# Side-chain changes in a minibinder against a Salinicoccus general stress protein

The starting design was a 93-residue helical minibinder set against a general stress protein from Salinicoccus, or possibly one domain of it. All structures and binding outcomes described here were computed, not measured.

Target sequence: MKPFIRLYKDQDVFQQAVDTLINNDVNRSDIYILSYDYDYTKEIVSKMGINTAGVIEMGVKESIKATLEDKDTTMRKQFQDFGFSEDEAERYATSSNEGETVLIVTNNTDLEKYLD

Starting design: MTKEEKKEIKKLKKEIKKLAKEAEKLLKKDAKLLKDPNAKDAYRIQKINFHALVVNASYSDDIKHLEKTVKHLKKDIEILKEMIEEEKAENAQ

A model of the two together, with the target as the first chain:
């Protein structure tokens, strides 16, 4: 089953979306950020206590090796491990590479009503 | 929540901080041994992951979640130690 996903061009809108989910009792451990902006990623995990994507799909050794070889391939694999199709994973990875910040939420339903 | 549960939660959160700090230290050591120009980003992402586990745990009152986080960090530490020894052996050749 595919998780909930949204892509944001504006980082402030991304942060507002995360804040809205937390205020509506979505568990922080089910919320993930995926972004090539590592400074922003560090800021968000420090400030809001959500996860980065890819923490559990690979071991630390495989994650380091894969990223050393090709960050774009690693990101596509992360989306596929969340349950997205190969075509979806390529689209989302391309959008991330172009600067969009990805919000992924697992284990929740009907989140559209909070985020429009 | 009981006094015993609160005490266990505090113990687990303290252990998670300790383990994450050890994992970050090992990660830095591994990065220096690897000598790959692309290693900076790969290792930076993992450092952010360890930090995220600590901050996420700080918001949790779920003992099972905290215990799972401890196990996760212990496994990563074991793997990082193995990686360091492998890279030392490779560098010695």
């Amino acid at each position: 089953m595919k998780p909930f996903i949204r892509l944001y061009k504006d980082q402030d809108v991304f942060q507002q979306a995360v804040d809205t989910l937390i205020n509506n009792d979505v568990n922080r451990s089910d919320i993930y950020i995926l972004s090539y902006d590592y400074d922003y990623t560090k800021e968000i995990v420090s400030k809001m206590g959500i996860n980065t994507a890819g923490v559990i799909e690979m071991g630390v050794k495989e994650s380091i090796k894969a990223t050393l070889e090709d960050k774009d391939t690693t990101m596509r694999k992360q989306f596929q491990d969340f349950g997205f199709s190969e075509d979806e994973a390529e689209r989302y990875a391309t959008s991330s590479n172009e600067g969009e910040t990805v919000l992924i939420v697992t284990n929740n339903t009907d989140l559209e009503k909070y985020l429009d | 929540m009981t006094k015993e549960e609160k005490k266990e939660i505090k113990k687990l959160k303290k252990e998670i901080k300790k383990l994450a700090k050890e994992a970050e230290k090992l990660l830095k050591k591994d990065a220096k041994l690897l000598k790959d120009p692309n290693a900076k980003d790969a290792y930076r992402i993992q450092k952010i992951n360890f930090h995220a586990l600590v901050v996420n745990a700080s918001y949790s009152d779920d003992i099972k979640h905290l215990e799972k986080t401890v196990k996760h960090l212990k496994k990563d530490i074991e793997i990082l130690k193995e990686m360091i020894e492998e890279e030392k052996a490779e560098n010695a050749q």

The binder's second helix formed most of the interface, running from target L68 and Y38, past V45 and S46, to R28 and S29. Along it, binder D41 and R44 made salt bridges with target K71 and D39. The preceding loop rested against target L68, and the third helix covered target V60 and K61. Each trial was built on and compared with the current lead, the best design up to that point.

## Trial 1: Y43F, R44H and I48L

All three changes lay in the second helix. Y43 had touched target I64, R44 had met target Y38 and D39, and I48 had lain against target Y38 and K42. The predicted consequence for complex formation was a loss. F43 and H44 made no lasting target contact, and L48 kept only K42. Losing the salt bridge and the packing around Y38 may have contributed. The changes were dropped.

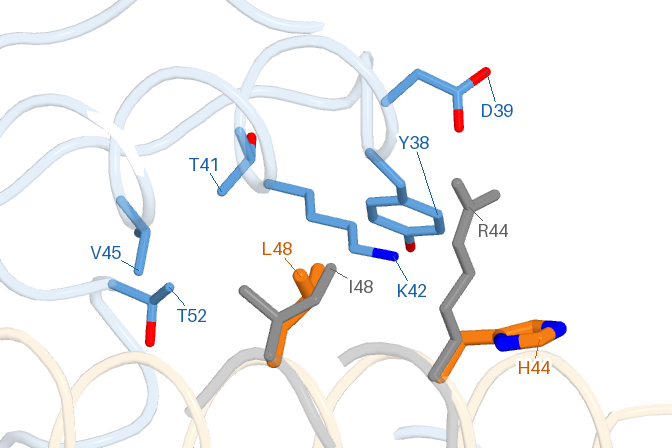
I48L and R44H near target Y38, D39 and K42, with old side chains in gray, new ones in orange and target residues in blue. These views use one predicted model apiece and draw its polar contacts as dashes; only those that persist from model to model count as bonds in the text.

## Trial 2: I45M and I79E

I45, in the second helix, had contacted target Y38, and I79, in the third, target V60 and K61. Predicted binding went up. M45 retained Y38, while E79 added target G59 and hydrogen-bonded to the backbone of V60 and K61. A carboxylate suits the exposed backbone NH groups at the start of a helix, a plausible source of the gain, although neither change was tested alone. Both were carried forward.

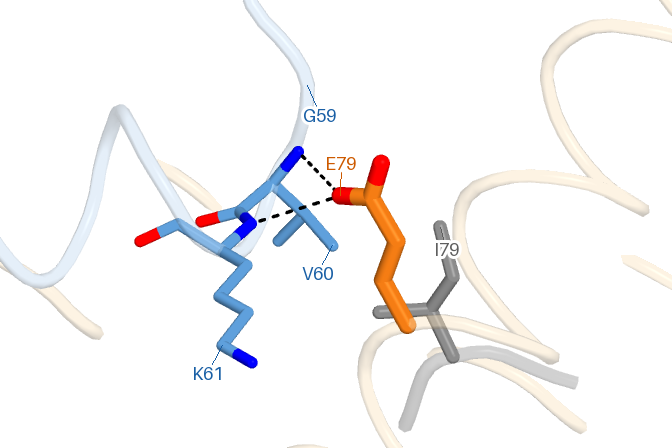
I79E beside target G59, V60 and K61.

## Trial 3: N38K and E86H

N38, early in the second helix, had grazed target L68, and E86, in the third, had formed a salt bridge with target K61. The current lead was matched as a predicted binder. K38 hydrogen-bonded to the L68 backbone, whereas H86 lost steady contact with the target. The effects may have cancelled, or both may have been small. Neither change was kept.

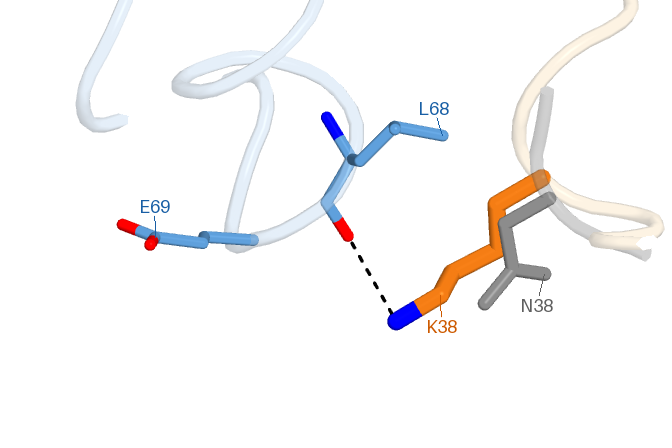
N38K beside target L68 and E69.

## Trial 4: L27I, I48Y and H65Q

L27, in the first helix, had brushed target I64. I48 had contacted target Y38 and K42, and H65, in the third helix, target S29. With these changes, the modelled complex was less stable. I27 lightly touched target V60 and I64, Y48 kept the same partners, and Q65 only skimmed S29. Binder A42 also lost target I64. The contacts did not single out a cause, and the changes were discarded.

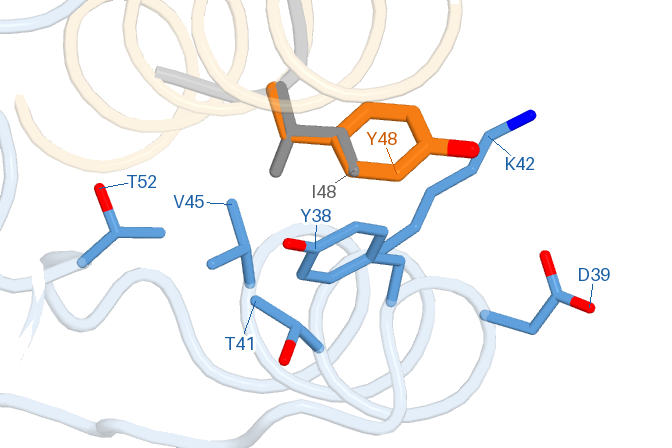
I48Y among target Y38, T41, K42 and V45.

## Trial 5: A52G

A52, in the second helix, had rested against target V45. Put simply, the changed binder was predicted to stick about as tightly as before. G52 remained in faint contact with V45, suggesting that the alanine methyl group added little. The current lead was retained.

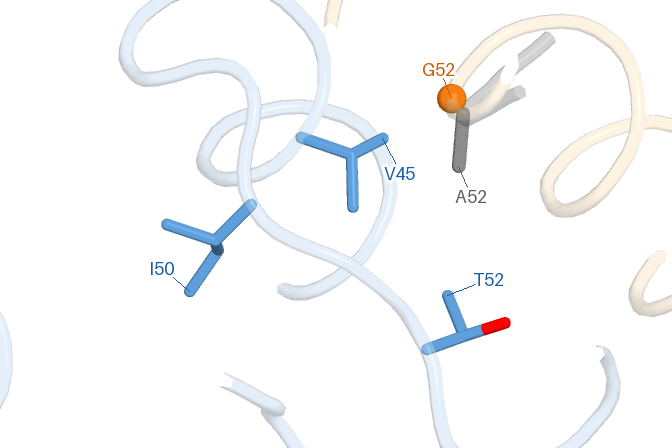
A52G near target V45, I50 and T52.

## Trial 6: N49R

N49, in the second helix, had hydrogen-bonded to target T52 and touched G54. For complex formation, the prediction was a gain. R49 gave up that bond and lay against target A53 and V55, so its long side chain probably fitted this loop better. Elsewhere, binder N38 gained a hydrogen bond to the backbone of target L68, and binder M45 reached target T74. N49R was carried forward.

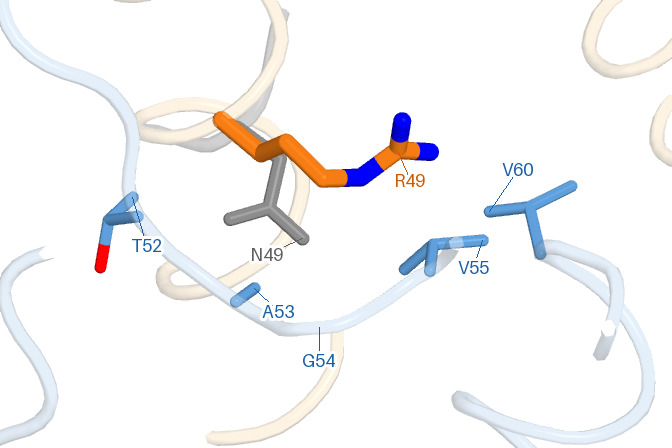
N49R beside target T52, A53, G54 and V55.

## Trial 7: Y43I and E82Q

Y43 had no steady target contact in the current lead, while E82, in the third helix, formed a salt bridge with target K61. Predicted binding stayed about level. I43 likewise made no steady contact, and Q82 only brushed K61. The bridge appeared dispensable, perhaps because other binder glutamates lay near that lysine. Neither change was adopted.

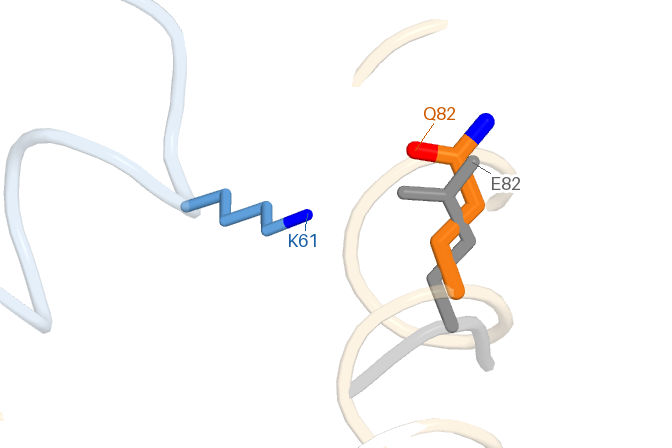
E82Q beside target K61.

## Trial 8: D76F, E79V and L80F

In the third helix, D76 and L80 had contacted target V60, and E79 had bonded to the backbone of target V60 and K61. The current lead remained the better predicted binder. V79 touched only K61, and both phenylalanines met target I64 instead of V60, F76 only lightly. Valine cannot replace the carboxylate's hydrogen bonds, and the rings may have been too bulky, but these effects were not separated. The changes were dropped.

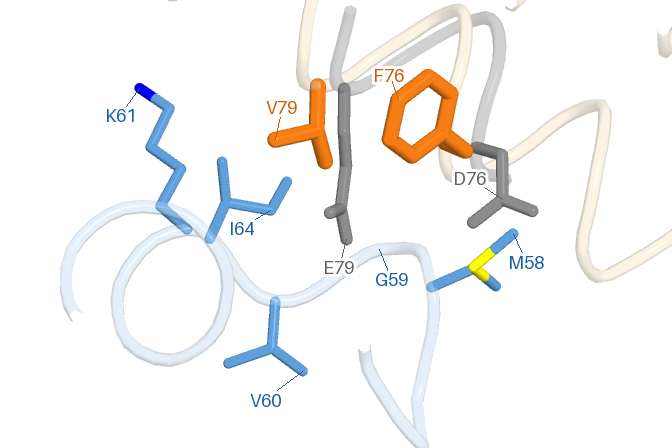
E79V and D76F near target G59, V60, K61 and I64.

## Trial 9: D30L, D36N and A52G

D30, in the first helix, had made no steady target contact. D36, in the following loop, had touched target L68, and A52 had touched target V45. The resulting complex was predicted to be more stable. L30 grazed target I64, N36 added a hydrogen bond to the L68 backbone, and G52 lightly met target V45, I50 and N51.

Asparagine can donate a hydrogen bond to a backbone carbonyl, which aspartate ordinarily cannot. Since A52G alone had been neutral in an earlier design, the other changes were the likelier contributors, though neither was isolated. All three were carried forward.

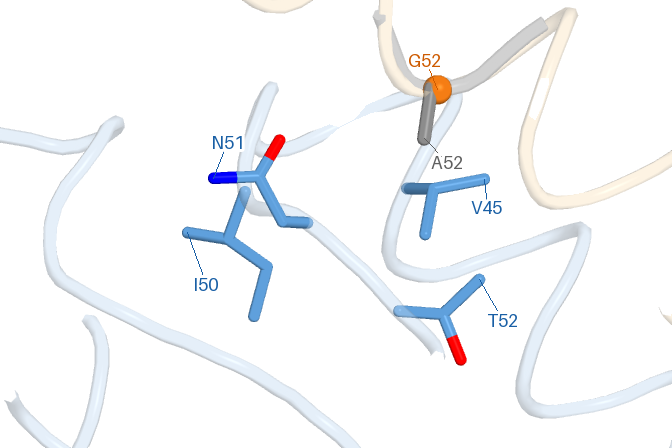
A52G near target V45, I50, N51 and T52.

## Trial 10: R49N

This change restored the starting residue in place of R49, which had lain along target A53 and V55. In short, the binder was expected to hold the target less tightly. N49 recovered its hydrogen bond to target T52 and its contact with G54, but lost A53 and V55. As in trial 6, arginine's reach appeared to be worth more than that bond. R49 was retained.

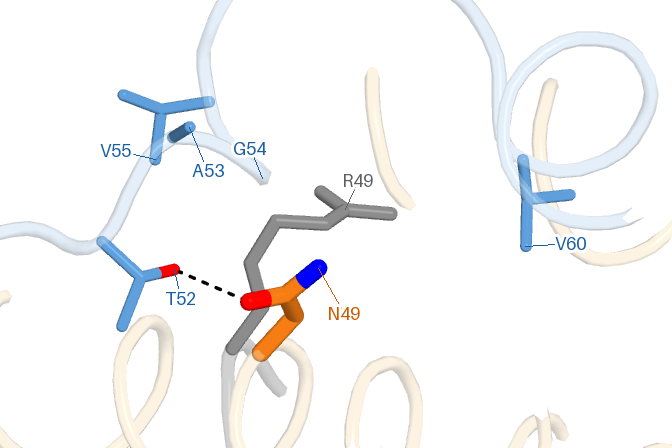
R49N beside target T52, A53, G54 and V55.

## Trial 11: N38E

In the current lead, N38 hydrogen-bonded to the backbone of target T67 and L68 and contacted L68 and K71. The change brought a predicted loss in complex formation. E38 kept only the L68 contact. Unlike asparagine or the lysine tried earlier, glutamate has no side-chain donor for the carbonyls at this helix end, and nearby target E69 and D70 may have repelled it. The change was discarded.

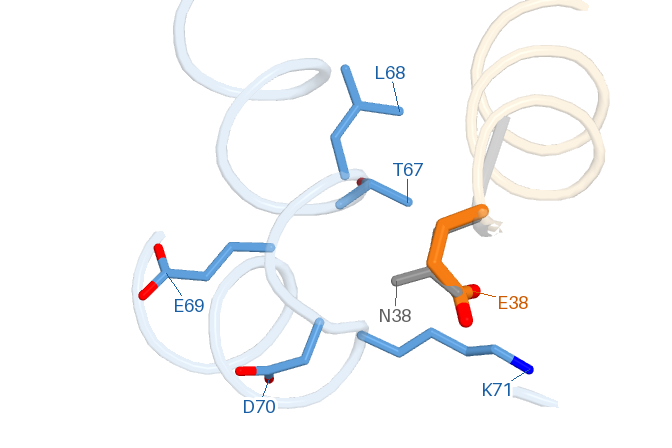
N38E near target T67, L68, E69, D70 and K71.

## Trial 12: Y59M

Y59, late in the second helix, had contacted target R28 and G49. Computed binding was essentially unchanged. M59 held both partners and added target M48, while binder N56 lost its hydrogen bond to the R28 backbone. A long nonpolar side chain could apparently stand in for the ring. The current lead kept Y59.

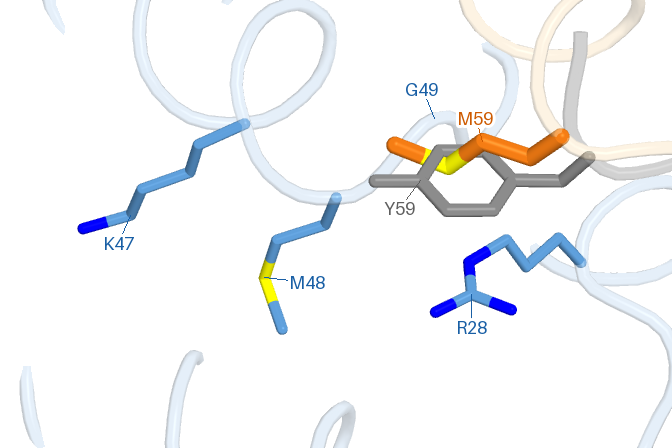
Y59M among target R28, K47, M48 and G49.

## Trial 13: A42L and H65T

A42, in the second helix, had sat against target T67, and H65 against target S29. The current lead outperformed this variant in predicted binding. L42 reached target I64 and L68 as well as T67, but binder N38 lost its packing against L68 and binder Q46 lost I64. T65 only skimmed S29. Crowding by leucine or the weaker S29 contact could have been responsible. Neither change was kept.

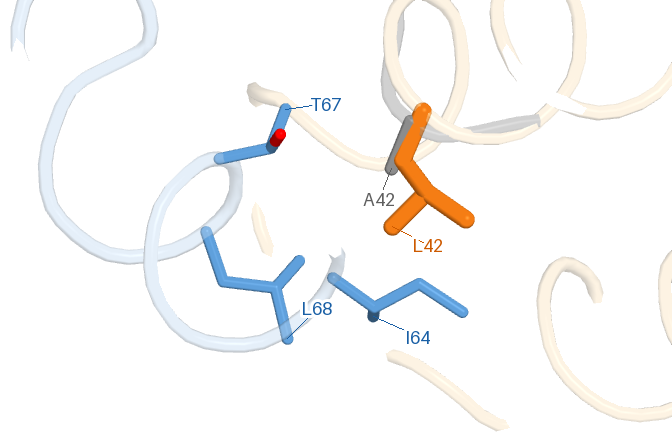
A42L against target I64, T67 and L68.

## Trial 14: I48E and Y59I

I48 had contacted target Y38, T41 and K42, and Y59 had contacted target R28 and G49. The modelled complex was far less stable. E48 kept only Y38, I59 merely grazed G49, and the salt bridge from binder R44 to target D39 disappeared. A charge in place of nonpolar packing and a shorter, branched residue at 59 probably loosened separate parts of the interface, in unknown proportions. The changes were dropped.

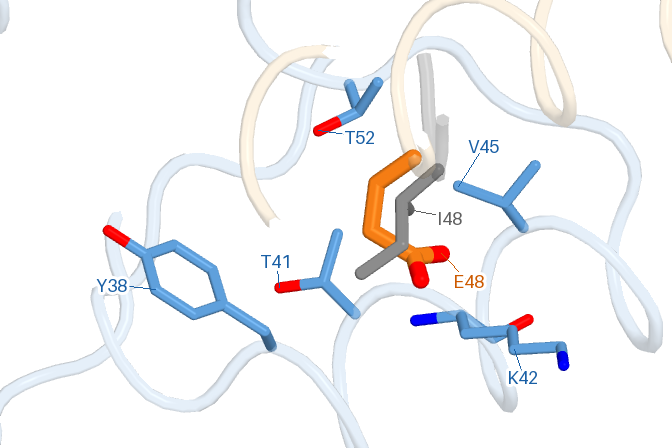
I48E among target Y38, T41, K42 and V45.

## Trial 15: L30A and A42L

L30 had lightly touched target I64, and A42 had rested against target T67. Put simply, the binder was predicted to stick less tightly. A30 made no steady contact, and L42 met target I64 and L68 instead of T67. Binder Q46 again lost I64, and binder L80 lost target V60. This was consistent with crowding at position 42, though removing L30 may also have mattered. The current lead stood.

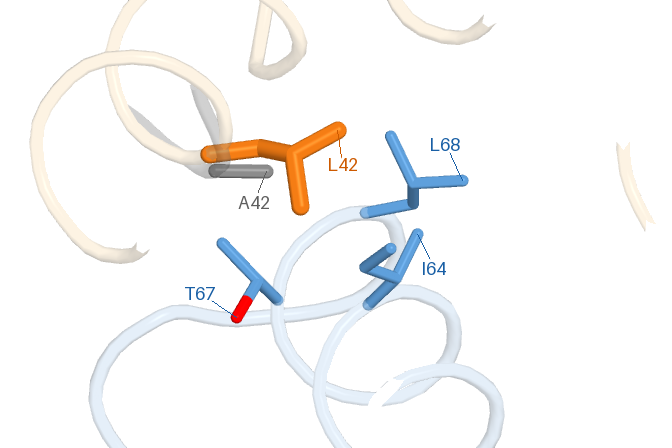
A42L near target I64, T67 and L68.

## Trial 16: A42L and R49E

A42 had contacted target T67, and R49 target A53 and V55. The computed effect on complex formation was a loss. L42 touched target I64, T67 and L68, while E49 kept V55 and exchanged A53 for G54. Binder Q46 lost both I64 and its hydrogen bond to target S63. Either that disturbance or the loss of arginine could explain the result. Both changes were discarded.

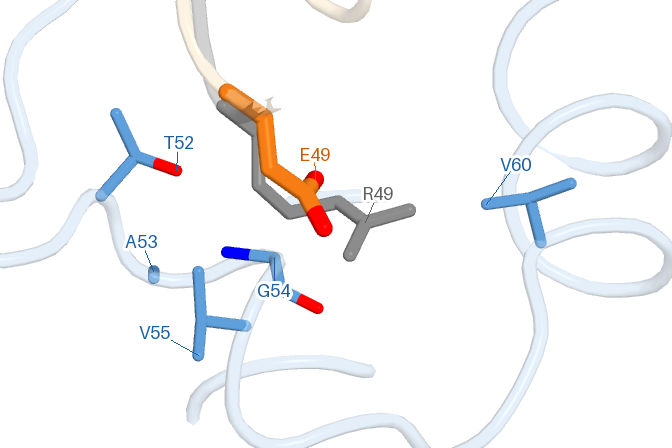
R49E beside target A53, G54 and V55.

## Trial 17: A42I

Here the only change was to A42, the binder's small contact with target T67. Predicted binding went down. I42 touched target I64, T67 and L68, but binder N38 lost its hold on L68 and binder Q46 lost I64. With no accompanying change, this was the clearest sign that bulk at position 42 displaced useful neighboring contacts. Alanine was retained.

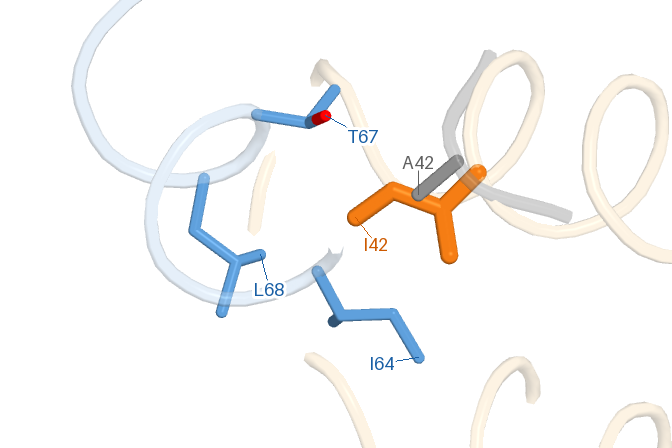
A42I against target I64, T67 and L68.

## Trial 18: A42E and Y59Q

A42 had faced target T67, and Y59 had covered target R28 and G49. The current lead was by far the better predicted binder. E42 hydrogen-bonded to target S63 and T67, yet binder Q46 lost target I64, as with every larger residue tried at 42. Q59 kept R28 but lost G49. Crowding at one site and reduced cover at the other may have combined. Neither change was kept.

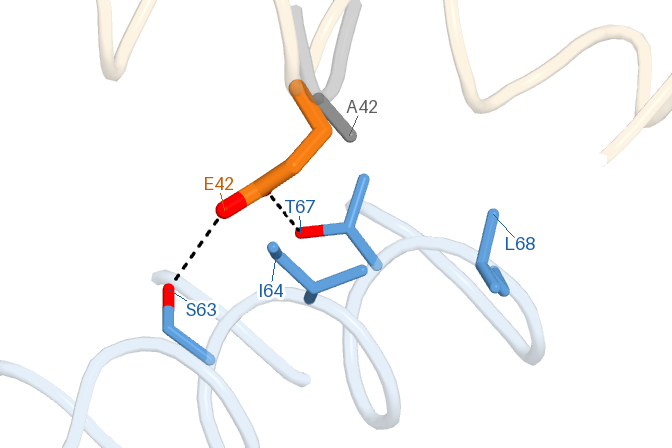
A42E among target S63, I64, T67 and L68.

## The final design

The best design overall came from trial 9 and carried D30L, D36N, I45M, N49R, A52G and I79E. It was predicted to bind far better than the starting design, with a confidently modelled interface.

Final design: MTKEEKKEIKKLKKEIKKLAKEAEKLLKKLAKLLKNPNAKDAYRMQKIRFHGLVVNASYSDDIKHLEKTVKHLKKDIEELKEMIEEEKAENAQ

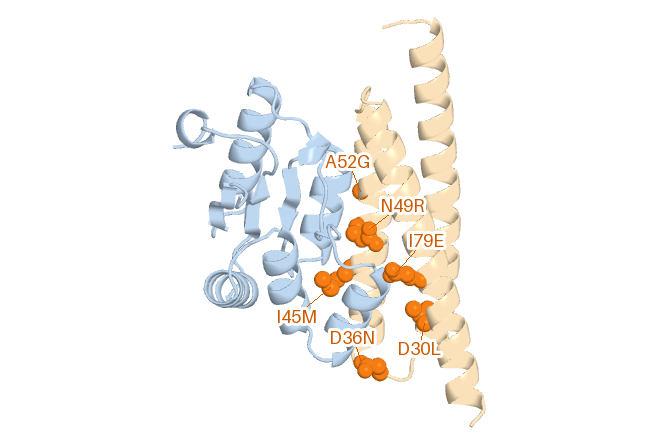
The whole final complex, with the target in pale blue, the binder in pale orange and side chains that differ from the start as orange spheres.

## What the target wants from a binder

The predictions favored matching polar side chains to the target's exposed backbone. Asparagines at binder positions 36 and 38 offered donors to the backbone around target T67 and L68, and glutamate at 79 accepted bonds from target V60 and K61. Arginine at 49, lying along target A53 and V55, had the most direct support, having been tested alone in both directions.

Around target Y38, the favored design used binder M45 and I48 for nonpolar packing, flanked by salt bridges from D41 and R44. Position 59 suited a large residue, tyrosine or methionine, spanning target R28 and G49. Position 42 was best left as alanine, apparently leaving room for binder Q46 to meet target S63 and I64. Position 52 accepted alanine or glycine, and the individual salt bridges from binder E82 and E86 seemed less important.

The predictions argued against bulk at 42, a negative charge at 38 and a return to asparagine at 49. Less certainly, because the changes came in groups, they disfavored replacing I48, putting isoleucine or glutamine at 59, and placing aromatic rings at 76 and 80 with valine at 79. Extra contacts at one residue did not ensure better predicted binding when its neighbors lost theirs.